# Reshaping a minibinder for Arabidopsis 2-MMP

The starting design is a 94-residue minibinder, rich in arginine, that has no reliably predicted way of sitting on its target, metalloendoproteinase 2-MMP from *Arabidopsis thaliana*. All structures and binding effects described here are computed, and none is an experimental measurement.

Target sequence: YTLFPGEPRWPRNRRDLTYAFDPKNPLTEEVKSVFSRAFGRWSDVTALNFTLSESFSTSDITIGFYTGDHGDGEPFDGVLGTLAHAFSPPSGKFHLDADENWVVSGDLDSFLSVTAAVDLESVAVHEIGHLLGLGHSSVEESIMYPTITTGKRKVDLTNDDVEGIQYLYGANPNFNGTTSPPSTTKHQRDTGGFS

Starting binder: DEDEREARRLAGEIWREYEAMSPEDRRELRRLVRERLARRRAARAARRRRRAPALPFLLFFPEPDGEYVHYIVDDLEVYREILRMARRIARRRR

Computed backbone of the complex, before any changes:
């Protein structure tokens, strides 16, 4: 893993981070659940908690889907251009191109007729890593690897991702040195490895 | 694979040029990259699109203020063109 210069991170007294969606672009509950799962993958392995807030202007992390010029100097310009951008701590800004062909369901095969389907959860997990202070990784399997192939889904943290985030924030008290399975898959408790 | 390794190598070279740029030059390179990618999208759309590219790649530009901007670059020649743009901008400052 790599870090931004100066190793910026959310302060230790802010373990409960809030996130909110831009109310100007209402999102479906399915889309919101994608982000909930993506945040969950990071909170499963580190001491941070993420809570959805209705207060966009006061949240630590602000998420928006935008088209064209939206005032940050990086205008979106249609399919297969600027995909997303995220800012290191403490900015918390996360902007996605509303014009991209996003797959929300995780079923990429249902979009075989589409030339440039992009899995939303895969991008969200990656960009949240940047919002927390991780740079790109040279480990090809890692979430923070700088390349994504359209039509592919990659949402599971590797040991490289876990090492990076735990360097910044420490381990989740329930983490036992293994990469957690998706938090929604089972009644499995991440018990710290003594079960 | 070889194409992904070459794209990473080219991305690394572009990144080194970009890190040495002023904020103004970085904005100029990003503008040129967006314009080049827009031309590629238009050319692909005009051909009634093909099957998905074998190697769609995400090119990044780190900012000194910690912003990451990600672009989809789906062709090694586009990576090489971006590197030439970056080097042209860098020579202008020498």
């Amino acid at each position: 893993y790599t870090l931004f210069p100066g190793e910026p991170r959310w302060p230790r007294n802010r373990r409960d981070l809030t996130y909110a969606f831009d109310p100007k672009n209402p999102l479906t509950e399915e889309v919101k659940s994608v982000f909930s799962r993506a945040f969950g993958r990071w909170s499963d392995v580190t001491a941070l908690n993420f809570t959805l807030s209705e207060s966009f202007s006061t949240s630590d992390i602000t998420i928006g889907f935008y088209t064209g010029d939206h005032g940050d100097g990086e205008p979106f310009d249609g399919v297969l251009g600027t995909l997303a951008h995220a800012f290191s701590p403490p900015s918390g800004k996360f902007h996605l191109d509303a014009d991209e062909n996003w797959v929300v369901s995780g079923d990429l095969d249902s979009f075989l007729s589409v030339t440039a389907a992009v899995d939303l959860e895969s991008v969200a997990v990656h960009e949240i890593g940047h919002l927390l202070g991780l740079g790109h990784s040279s480990v090809e399997e890692s979430i923070m690897y700088p390349t994504i192939t359209t039509g592919k889904r990659k949402v599971d943290l590797t040991n490289d991702d876990v090492e990076g985030i735990q360097y910044l924030y420490g381990a989740n008290p329930n983490f036992n040195g293994t990469t957690s399975p998706p938090s929604t898959t089972k009644h499995q408790r991440d018990t710290g490895g003594f079960s | 694979d070889e194409d992904e390794r070459e794209a990473r190598r080219l991305a690394g070279e572009i990144w080194r040029e970009y890190e040495a740029m002023s904020p103004e030059d970085r904005r100029e390179l990003r503008r040129l990259v967006r314009e080049r990618l827009a031309r590629r999208r238009a050319a692909r759309a005009a051909r009634r699109r093909r099957r998905a590219p074998a190697l769609p790649f995400l090119l990044f530009f780190p900012e000194p203020d910690g912003e990451y901007v990600h672009y989809i670059v789906d062709d090694l020649e586009v990576y090489r063109e971006i590197l030439r743009m970056a080097r042209r901008i860098a020579r202008r400052r020498r």

Each variant is made from the best design so far and compared with it. Substitutions are always in the binder.

## R to I at position 50, L to I at position 58, E to P at position 67

Together, these substitutions in a loop and both strands are predicted to diminish binding, and they are dropped. Proline can disrupt a strand, but neither design docks convincingly, so contacts cannot explain the result.

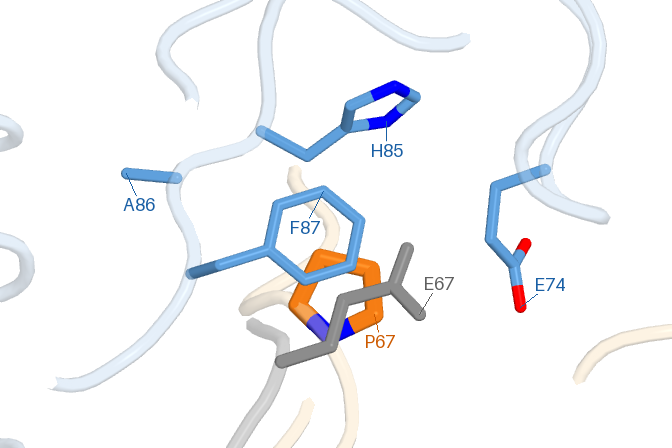
E to P at position 67, with the old side chain in gray, the new one in orange, and target E74, H85, A86 and F87 in blue. Dashes in these pictures mark polar contacts in a single prediction; only those that persist from model to model count as bonds in the text.

## W to H at position 15, Y to F at position 79

This pair is predicted to be neutral and is not kept. A smaller, more polar ring in the first helix and the loss of a hydroxyl in the third leave the binder's placement uncertain.

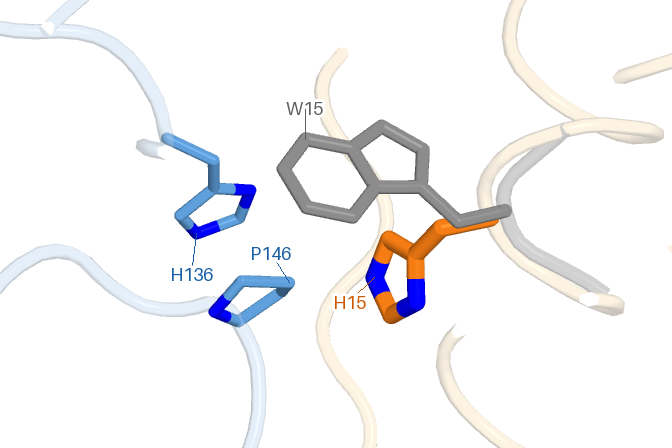
W to H at position 15 near target H136 and P146, with the old binder overlaid on the new pose.

## R to N at position 49

Asparagine here is expected to leave affinity about the same. Removing a positive charge from this loop does not settle the docking, and the starting design stays.

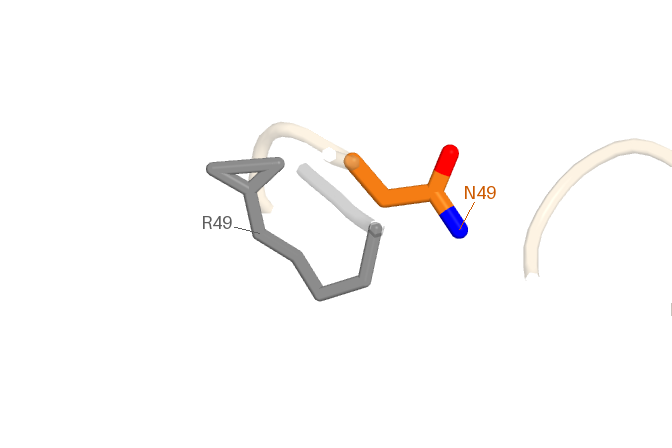
R to N at position 49, with the old binder overlaid on the new pose and no target residue close enough to draw.

## W to H at position 15, F to D at position 60, H to M at position 70

This variant is predicted to boost binding and becomes the best design so far. The binder now has a defined pose.

In the first strand, binder D60 hydrogen-bonds to target H126, H130 and H136 and pairs its backbone with target P146. These histidines belong to the enzyme family's classic zinc-binding motif. A small carboxylate plausibly suits them better than phenylalanine, despite the nearby negative charge of target E127.

In the second strand, binder M70 pairs its backbone with target L83 and A84 and rests its flexible, nonpolar side chain against target L83, V123 and H126. Binder H15 lies against target H136 and P146. The substitutions arrive together, so none can take sole credit.

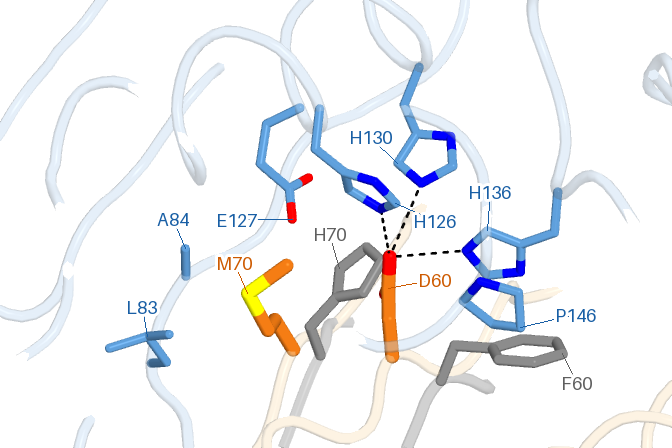
H to M at position 70 and F to D at position 60, with target L83, A84, H126, E127, H130, H136 and P146.

## P to Y at position 56

Tyrosine in this loop is predicted to be neutral and is not adopted. Proline touches target A116 and T150 and bonds to the T150 backbone. Tyrosine reaches the hydrophobic target residues L83, V118, V123 and I148, and its backbone pairs with I148 instead. The pose shifts, however, and binder R34 loses its salt bridge to target E74, so gains and losses may cancel.

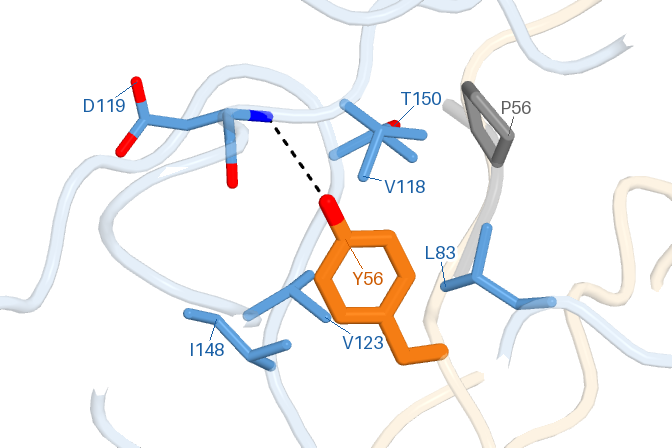
P to Y at position 56 among target L83, V118, D119, V123, I148 and T150, with the old binder overlaid on the new pose.

## P to Y at position 56, L to Y at position 58, Y to H at position 68

Predicted binding hardly changes, and all three are set aside. In a shifted pose, binder Y56 takes over L58's contacts with target L83 and I148, while the new Y58 hydrogen-bonds to target H126 and E127. Binder H68 keeps tyrosine's contacts with target F4, A86 and H130 but loses H136. The interface appears to trade one arrangement for a comparable one.

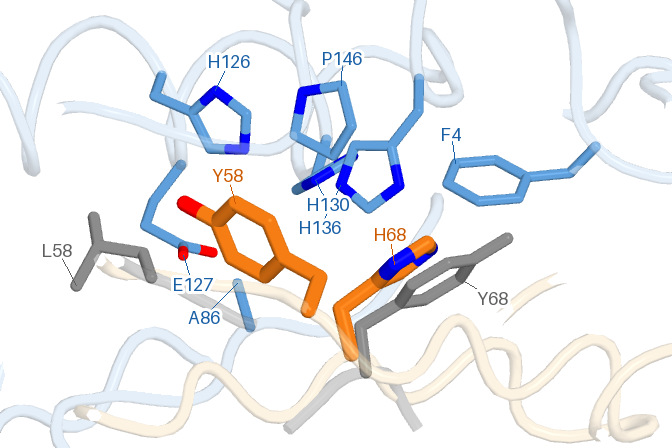
L to Y at position 58 and Y to H at position 68 near target F4, H126, E127, H130 and H136, with the old binder overlaid on the new pose.

## R to F at position 41, E to V at position 63, E to F at position 67

This combination is expected to reduce affinity and is discarded. Binder F41 gives up arginine's salt bridge to target D77 and leans on target L80 and G81. Binder V63 makes no lasting contact, and F67 loses glutamate's hydrogen bond to target H85. Removing the glutamates should ease repulsion from target E74, but the lost polar contacts may matter more.

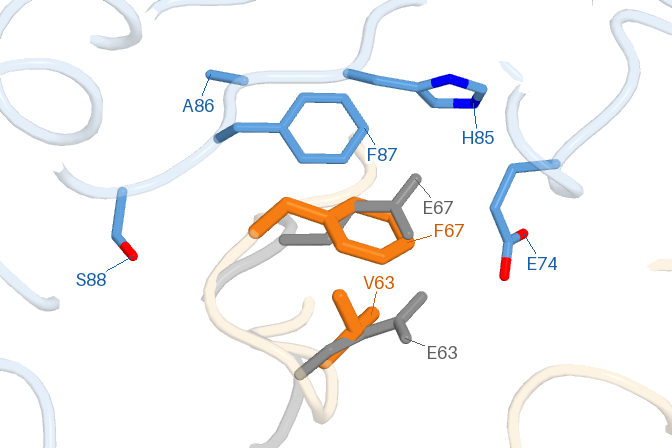
E to F at position 67 and E to V at position 63, with target E74, H85, A86, F87 and S88.

## I to Y at position 72

Tyrosine here is neither superior nor inferior by the score, so isoleucine stays. Both touch target L80 and L83 and pair with the backbone of target G81. The larger ring also reaches target V79, A116 and T150, but binder R34 and R41 lose interactions with target E74 and D77, perhaps offsetting the gain.

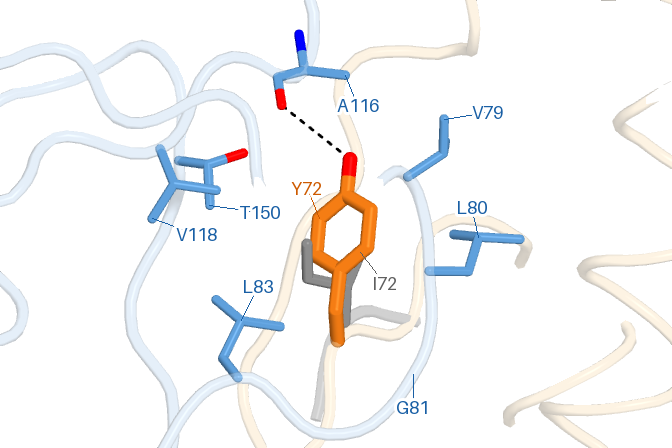
I to Y at position 72, with target V79, L80, G81, L83, A116 and T150.

## D to L at position 3, P to R at position 56, I to E at position 72

These substitutions are expected to enhance affinity greatly, and all are carried forward. Their own contacts do little to explain it. Position 3 has no stable target contact before or after, and binder R56 keeps proline's backbone bonding to target T150. Binder E72 keeps isoleucine's contacts while bringing a like charge close to target E100.

Elsewhere, binder R8 and G12 gain hydrogen bonds from their backbones to target Y145, and binder H15 meets target S138. A better-seated first helix may contribute, though no single substitution can be credited.

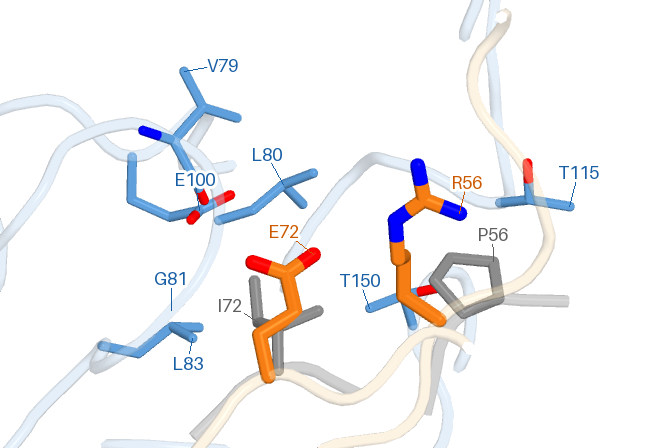
I to E at position 72 and P to R at position 56, with target L80, G81, L83, E100, T115 and T150.

## E to Y at position 4

This first-helix substitution is predicted to be neutral and is not retained. Tyrosine exchanges glutamate's salt bridge with target K152 for hydrogen bonds to target T115 and T150. Binder R56 also loses its backbone pairing with that T150, suggesting a roughly even trade.

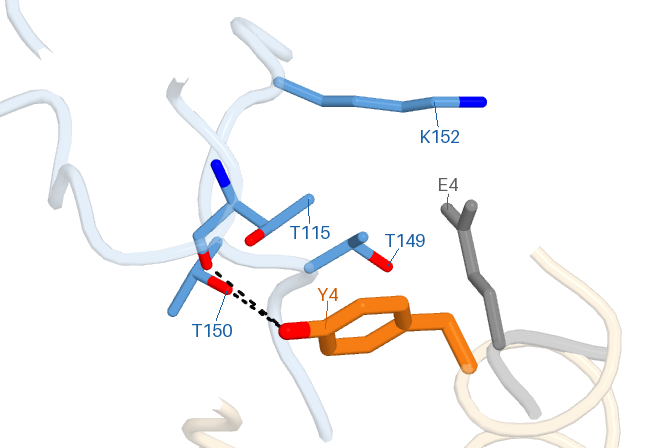
E to Y at position 4, with target T115, T149, T150 and K152.

## F to L at position 61, E to G at position 63

The pair is predicted to be slightly beneficial and joins the best design so far. Either side chain at position 61 only grazes target H136, and position 63 has no persistent partner. The benefit may be indirect, since binder Y18 gains a hydrogen bond to target H136 and binder R30 a salt bridge to target E74.

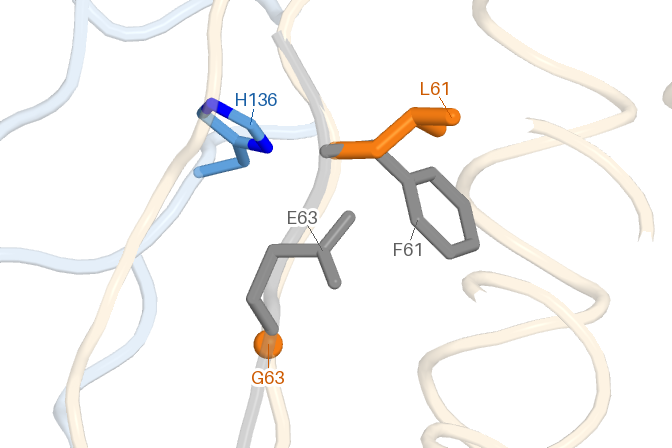
F to L at position 61 and E to G at position 63, with target H136.

## E to T at position 19

Threonine is slightly superior by the score and is kept. This first-helix position lies at the fringe of the interface, where glutamate brushes target T2 and threonine brushes target S195. Binder R34 gains a hydrogen bond to the backbone of target G73, but the local contacts offer no clear explanation.

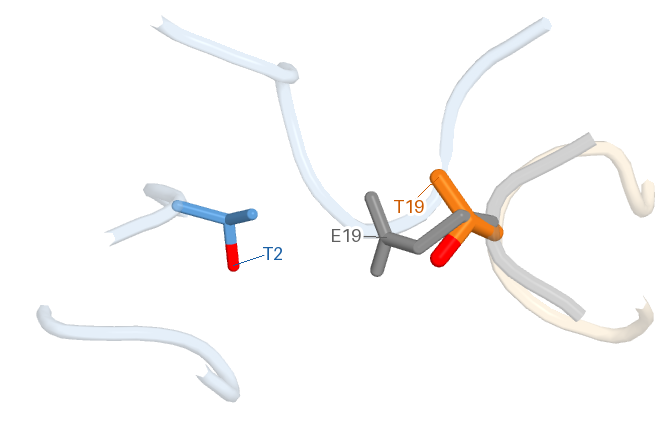
E to T at position 19, with target T2.

## F to L at position 57, M to I at position 70, E to F at position 72

Expected affinity stays about level, and the variant is not taken forward. Binder L57 adds contact with target T147, while binder F72 removes the like charge near target E100 and touches target A116. Binder I70 preserves the backbone pairing but loses methionine's reach to target V123 and H126. Binder E4 also loses its salt bridge to target K152, so the changes may balance out.

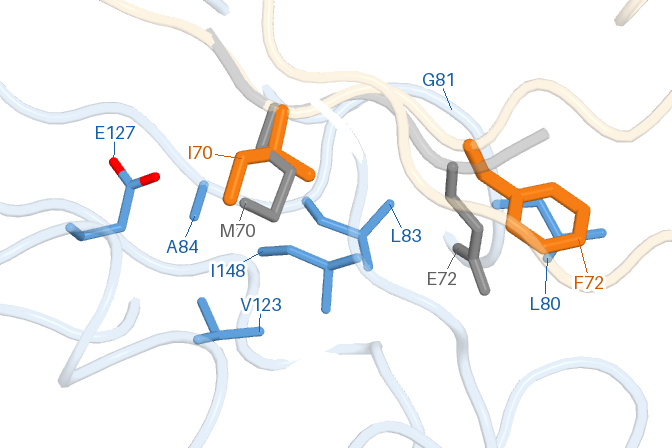
M to I at position 70 and E to F at position 72, with target L80, G81, L83, A84, V123 and E127.

## E to R at position 67

This charge reversal is predicted to diminish binding slightly, so glutamate remains. Arginine removes a like charge near target E74 and forms a salt bridge with target D72, but gives up glutamate's contacts with target H85. Binder Y18 and R30 also lose their bonds to target H136 and E74. An attractive local pairing may be outweighed by losses elsewhere.

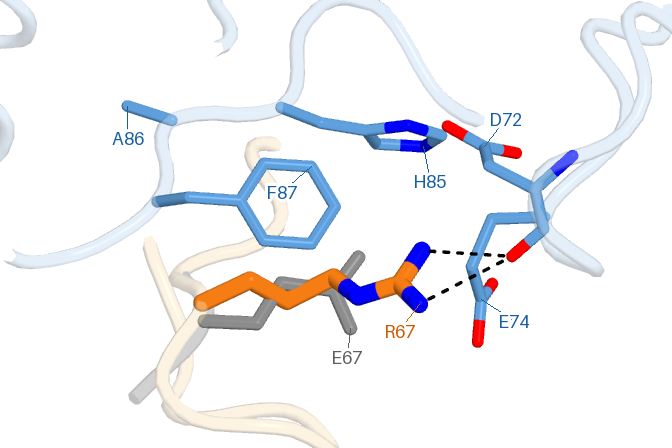
E to R at position 67, with target D72, E74, H85, A86 and F87.

## V to W at position 69

Tryptophan is expected to enhance affinity slightly and is adopted. It lies against target E74, T82 and H85, just as valine does, and its broad ring may cover that surface more fully. Binder E67 is no longer close to target E74 and loses its hydrogen bond to target H85, suggesting that this bond is dispensable.

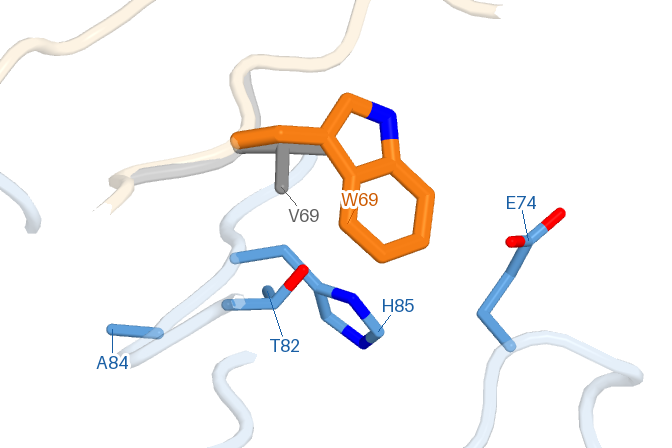
V to W at position 69, with target E74, T82, A84 and H85.

## The resulting design

The best design overall is the W69 variant, which also carries L3, H15, T19, R56, D60, L61, G63, M70 and E72. It is far superior to the start by the score, although its interface is predicted with only moderate confidence.

Final binder: DELEREARRLAGEIHREYTAMSPEDRRELRRLVRERLARRRAARAARRRRRAPALRFLLDLPGPDGEYWMYEVDDLEVYREILRMARRIARRRR

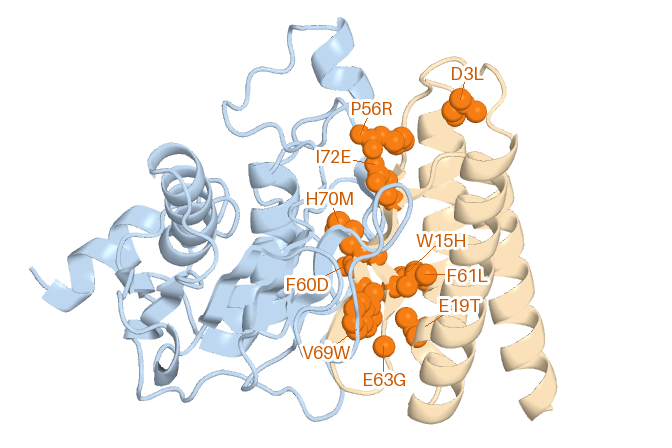
The final complex, with the target in pale blue, the binder in pale orange and side chains that differ from the start as orange spheres.

## What this target wants from a binder

The predictions favor two strands that pair with the target's backbone. Binder R56, L58 and D60 run along target T150, I148 and P146, while binder G66, Y68, M70 and E72 follow the target from S88 to G81.

At the center, the favored combination has a small acidic residue at binder position 60 facing the target's histidines, with nonpolar side chains at 58 and 70 against target L83 and its neighbors. Aromatic rings at binder 68 and 69 cover the surfaces around target H130 and H85. Position 72 accepts varied side chains, all of which preserve the backbone bond to target G81.

Around the edge, binder H15 and Y18 meet target H136, and complementary charges link binder E4 to target K152, R8 to target E140, R30 and R34 to target E74, and R41 to target D77. Most of these roles are inferred from the modelled structure rather than isolated by single substitutions.

The predictions mildly disfavor arginine at binder position 67. Proline or phenylalanine there, and phenylalanine at 41, also warrant caution, though they appear only in combinations. Tyrosine at 4, 56 or 72 brings no predicted gain, so avoid adding bulk whose new contacts come at the expense of existing salt bridges and backbone pairing.